# Side-chain swaps in an antibody against a cytochrome c biogenesis protein

The target is a cytochrome c biogenesis protein from the FCB group.

Target sequence: MVFGAISFMQNNIAYVSAKAAEQTTRTVQVKGSWVKDMKTFYDPNTNTFHFYMMDDQKTILPVVLAGAKPNNFEIANDVVAKGRYEDGAFQASEVLTKCPSKYQSKTGPQASTQQASSSYN

Starting antibody Fv, numbered sequentially along its heavy (H:) and light (L:) chains: VH: QVQLVQSGAEVKKPGSSVKVSCKASGGIFSYNSIHWVRQAPGQGLEWMGIILLSYDEAYYNQRFKGRVTITADESTSTAYMELSSLRSEDTAVYYCARNEGTPEDDIGMTVWGQGTLVTVSS VL: DIVMTQTPLSLSVTPGQPASISCRSSQSVLFGSTLKLLHWYLQKPGQSPQLLIYEASNRFSGVPDRFSGSGSGTDFTLKISRVEAEDVGVYYCMQSLQLPYTFGQGTKLEIK

All structures and changes in binding described here are computationally predicted, not measured.

## The CDR-L1, CDR-H1 and CDR-L3 loops

What happens with a swap of S to R at position L:33, in CDR-L1?

Result: The design ranks about level with the start, which remains the current lead. Serine only grazes target T46, while the longer arginine rests against it. That extra contact brings no clear advantage.

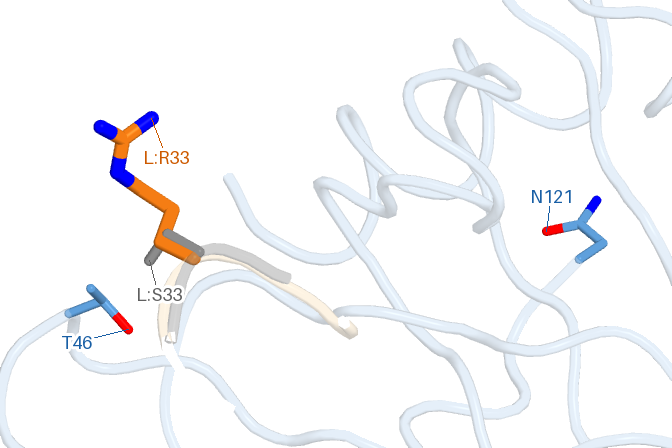
S to R at position L:33, with the old side chain gray, the new one orange, and target T46 and N121 blue. Dashes in these pictures mark polar contacts in a single prediction; the discussion ignores those that don't recur across predictions.

Does L to M at position L:35, in the same loop, make a difference?

Result: The calculation has no real preference, and leucine stays. Both side chains lie against target K39 and F41, and L:F31 now reaches target F41 too. This patch seems to accept either of two similarly sized hydrophobic residues.

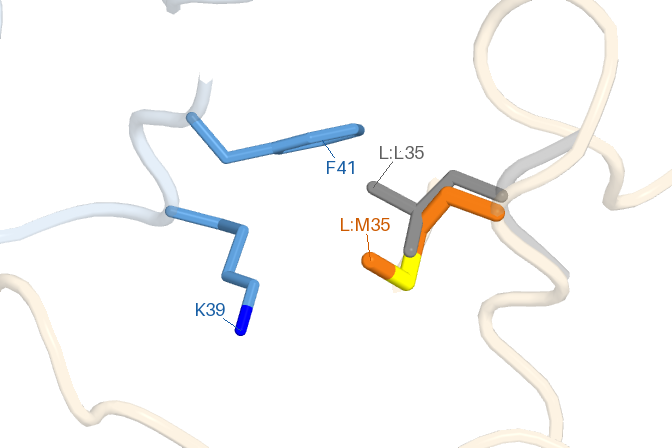
L to M at position L:35, beside target K39 and F41.

What about S to A at position H:33, in CDR-H1?

Result: The ranking hardly moves, so the current lead stands. Serine and alanine each just brush target D37, which suggests that the serine hydroxyl contributes little.

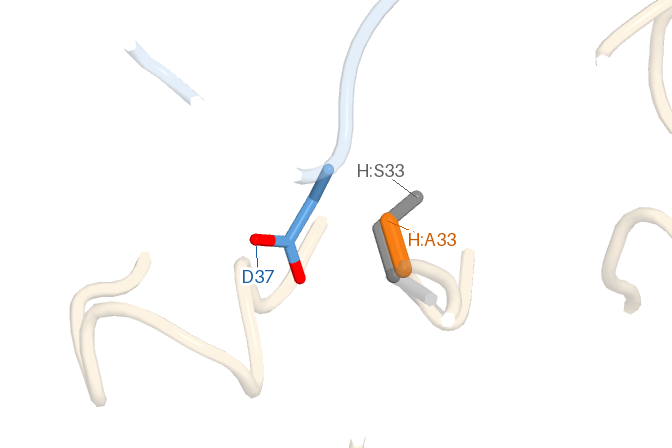
S to A at position H:33, near target D37.

How does L to T at position L:97, in CDR-L3, fare?

Result: It ranks about the same and is not kept. Both residues hydrogen-bond to target Y52 through their backbone, an interaction that needs no particular side chain. Elsewhere, L:F31 gains some packing while it and H:S54 lose backbone hydrogen bonds.

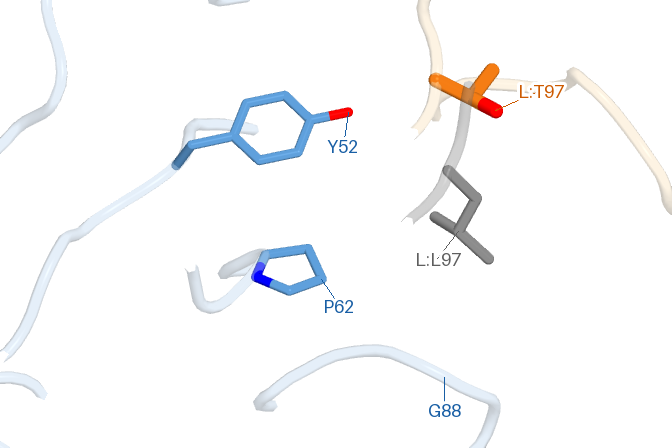
L to T at position L:97, with target Y52, P62 and G88.

Back in CDR-H1, what does S to R at position H:33 do?

Result: The swap is neither favored nor disfavored, and serine remains. Where serine scarcely reaches target D37, arginine lies along it and hydrogen-bonds to its backbone. Meanwhile H:L52 loses contact with target V35. That loss, or the cost of ordering a flexible side chain, may cancel the gain.

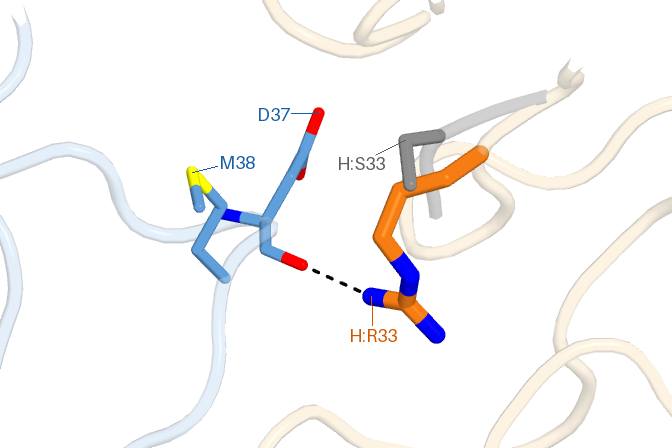
S to R at position H:33, beside target D37 and M38.

What follows from G to Y at position L:32, in CDR-L1?

Result: This design ranks far worse, so glycine stays. Glycine sits at the edge of contact with target H50 and V64. With tyrosine, the complex cannot be modelled reliably, leaving no new contacts to inspect. The ring may not fit, or the loop may need a backbone shape that glycine adopts more easily.

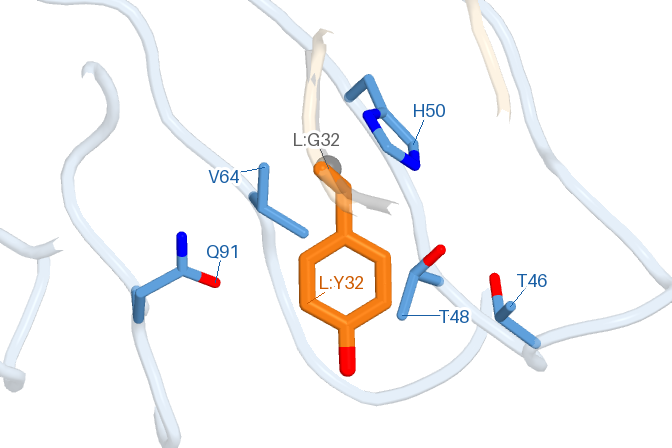
G to Y at position L:32, with target T46, T48, H50, V64 and Q91.

## The CDR-H3 and CDR-L3 loops

How does the calculation treat E to Y at position H:104, in CDR-H3?

Result: The design ranks better and becomes the current lead. Glutamate only skims target K39 and T40. Tyrosine settles against target W34, T40 and E74, and hydrogen-bonds to that last residue. A broad, neutral ring plausibly suits this aromatic and acidic patch better than a negative charge does, even though H:L52, L:F31 and L:Q98 give up some contact.

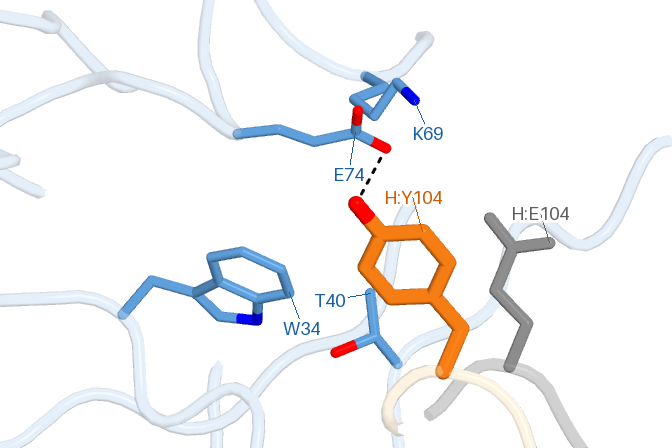
E to Y at position H:104, among target W34, T40, K69 and E74.

With H:Y104 in place, what about L to F at position L:97?

Result: The calculation favors it, and it joins the current lead. The backbone hydrogen bond to target Y52 persists, and the ring adds packing against target P62 and G88, although H:Y104 loses its hydrogen bond in this model. Proline and glycine offer good surfaces for a flat ring, which may explain why phenylalanine helps where threonine makes no difference.

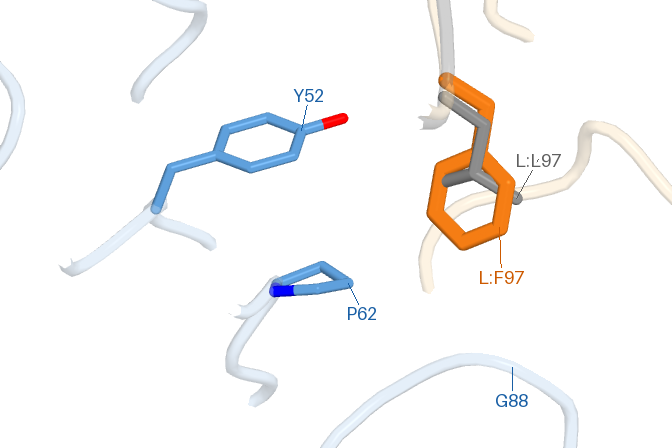
L to F at position L:97, with target Y52, P62 and G88.

Does D to T at position H:105, in CDR-H3, matter?

Result: It ranks better and is carried forward with H:Y104 and L:F97. Neither aspartate nor threonine touches the target consistently, so direct contacts do not explain this. Elsewhere, H:P103 now meets target W34, and H:Y55 meets target K36 and D37. An indirect effect through loop shape or charge is possible.

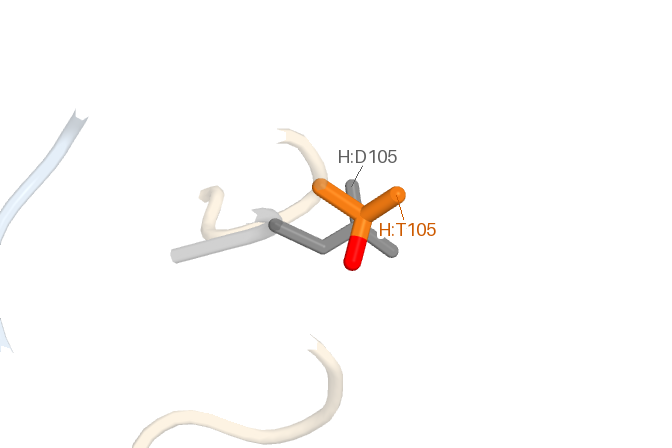
D to T at position H:105, with no target residue close enough to draw.

In this setting, what comes of Y to E at position H:104?

Result: The design ranks worse, and the current lead keeps tyrosine. Glutamate preserves the backbone hydrogen bond to target K39, hydrogen-bonds to target T40 and forms a salt bridge with target K69. But the ring's packing is gone, and a negative charge sits near target E74, to which tyrosine again hydrogen-bonds in the current lead. The new polar contacts apparently cannot make up the difference.

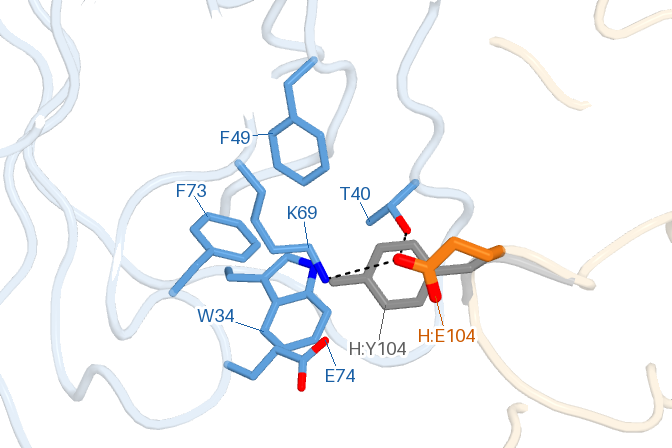
Y to E at position H:104, with nearby target residues including W34, T40, K69 and E74.

And Y to D at position H:104?

Result: This swap is also disfavored and is dropped. Tyrosine's packing and hydrogen bonds give way to a faint contact with target T40, and neighboring H:P103 loses its hold on target W34 and T40. Both acids fall behind tyrosine, consistent with a preference for a large, uncharged ring.

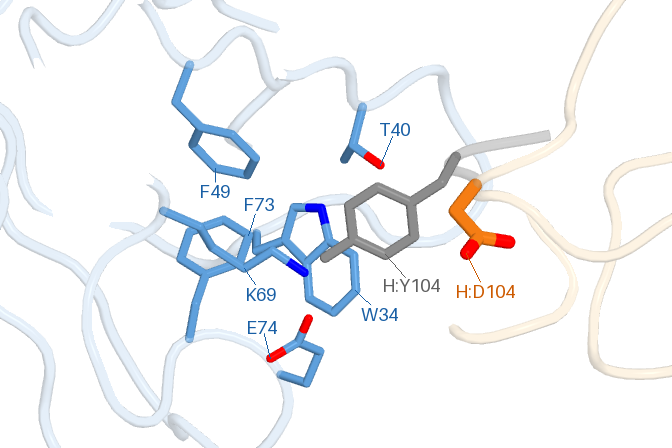
Y to D at position H:104, with nearby target residues including W34, T40, K69 and E74.

## The CDR-L1 and CDR-H2 loops

What is the effect of F to W at position L:31, in CDR-L1?

Result: Tryptophan ranks worse, so phenylalanine stays. Phenylalanine nestles among target H50, F51, Y52, P62, V63 and V64. Tryptophan keeps most of these but trades target V64 for K39, while H:Y104 loses its backbone hydrogen bond to that lysine. Other contacts appear, so the cause is uncertain, but the larger ring may fit less comfortably.

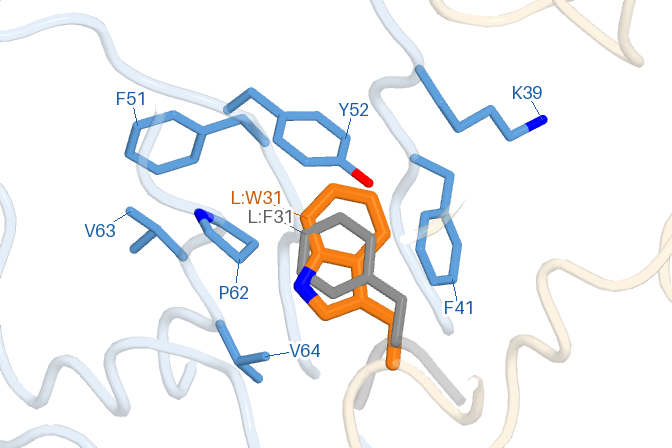
F to W at position L:31, with nearby target residues including K39, Y52, P62 and V64.

How does Y to L at position H:55, in CDR-H2, compare?

Result: The two rank about equally, and the current lead is unchanged. Leucine keeps contact with target V35 and M54, but lacks tyrosine's packing against target K36 and D37 and its hydrogen bonds to the backbone of target W34 and K36. Nearby contacts also rearrange. The shared hydrophobic contact may be what matters most here.

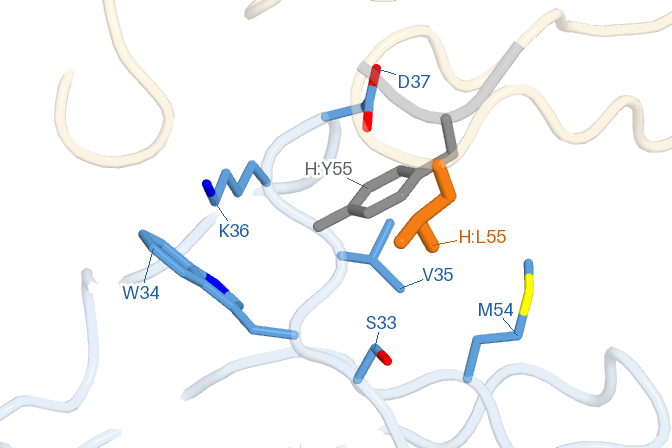
Y to L at position H:55, beside target S33 through D37 and M54.

What does S to T at position L:33 change?

Result: The ranking is essentially unchanged, and serine is retained. Serine lightly touches target D43, T46 and H50, and threonine brushes only the first two. Together with the arginine design, this suggests a tolerant position at the rim.

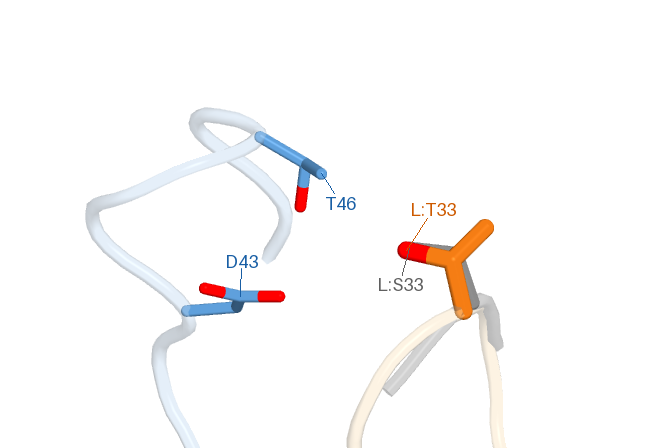
S to T at position L:33, near target D43 and T46.

Where does L to E at position L:37, in CDR-L1, rank?

Result: It is strongly disfavored by the calculation, and leucine stays. Leucine makes only glancing contact with target K39 and Y52, whereas glutamate presses against that lysine and forms a salt bridge. Despite this and some gains elsewhere, CDR-H3 loosens in the model: H:P103 loses target W34 and T40, and H:Y104 loses its backbone hydrogen bond to target K39. The new charge may disturb the arrangement around a lysine that already pairs with L:E55.

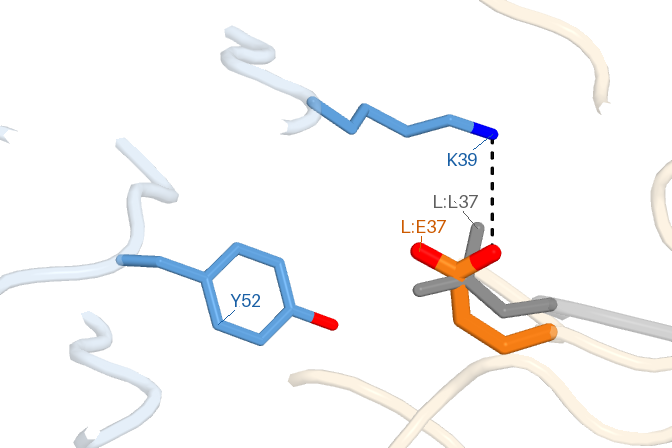
L to E at position L:37, beside target K39 and Y52.

## The whole interface

The best design combines E to Y at position H:104, D to T at position H:105 and L to F at position L:97. It ranks far better than the start, and its interface is predicted with confidence.

Its sequence: VH: QVQLVQSGAEVKKPGSSVKVSCKASGGIFSYNSIHWVRQAPGQGLEWMGIILLSYDEAYYNQRFKGRVTITADESTSTAYMELSSLRSEDTAVYYCARNEGTPYTDIGMTVWGQGTLVTVSS VL: DIVMTQTPLSLSVTPGQPASISCRSSQSVLFGSTLKLLHWYLQKPGQSPQLLIYEASNRFSGVPDRFSGSGSGTDFTLKISRVEAEDVGVYYCMQSFQLPYTFGQGTKLEIK

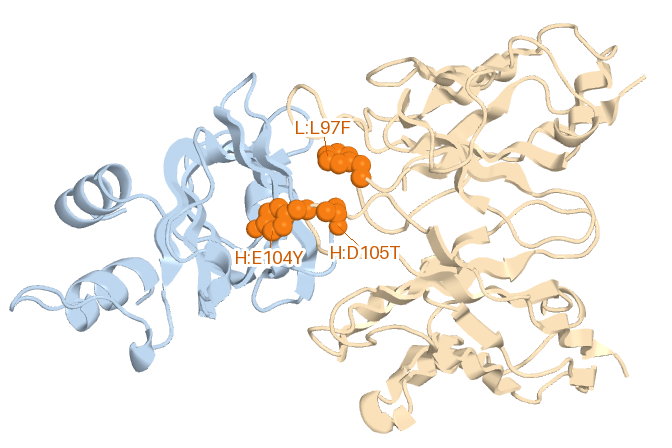
The whole complex, with the target pale blue, the binder pale orange and the side chains that differ from the start as orange spheres.

So what does this target want from a binder? The predictions favor aromatic rings matched to their sites: tyrosine at H:104 against target W34, T40 and E74, phenylalanine at L:97 over target P62 and G88, and phenylalanine at L:31 on the strands around target Y52. They also prefer threonine to aspartate at H:105, probably for indirect reasons.

Hydrophobic contact seems sufficient at L:35 and H:55, while H:33 and L:33 tolerate both small and long side chains. In the model, H:S54 and L:T34 hydrogen-bond to target D37 and D43 respectively, and H:E57 and L:E55 pair with target K58 and K39, though no swap tests those binder positions.

The predictions disfavor an acid at H:104, tryptophan at L:31 and, most strongly, tyrosine in place of L:G32 or glutamate in place of L:L37. A new salt bridge has to be weighed against the contacts lost along with it.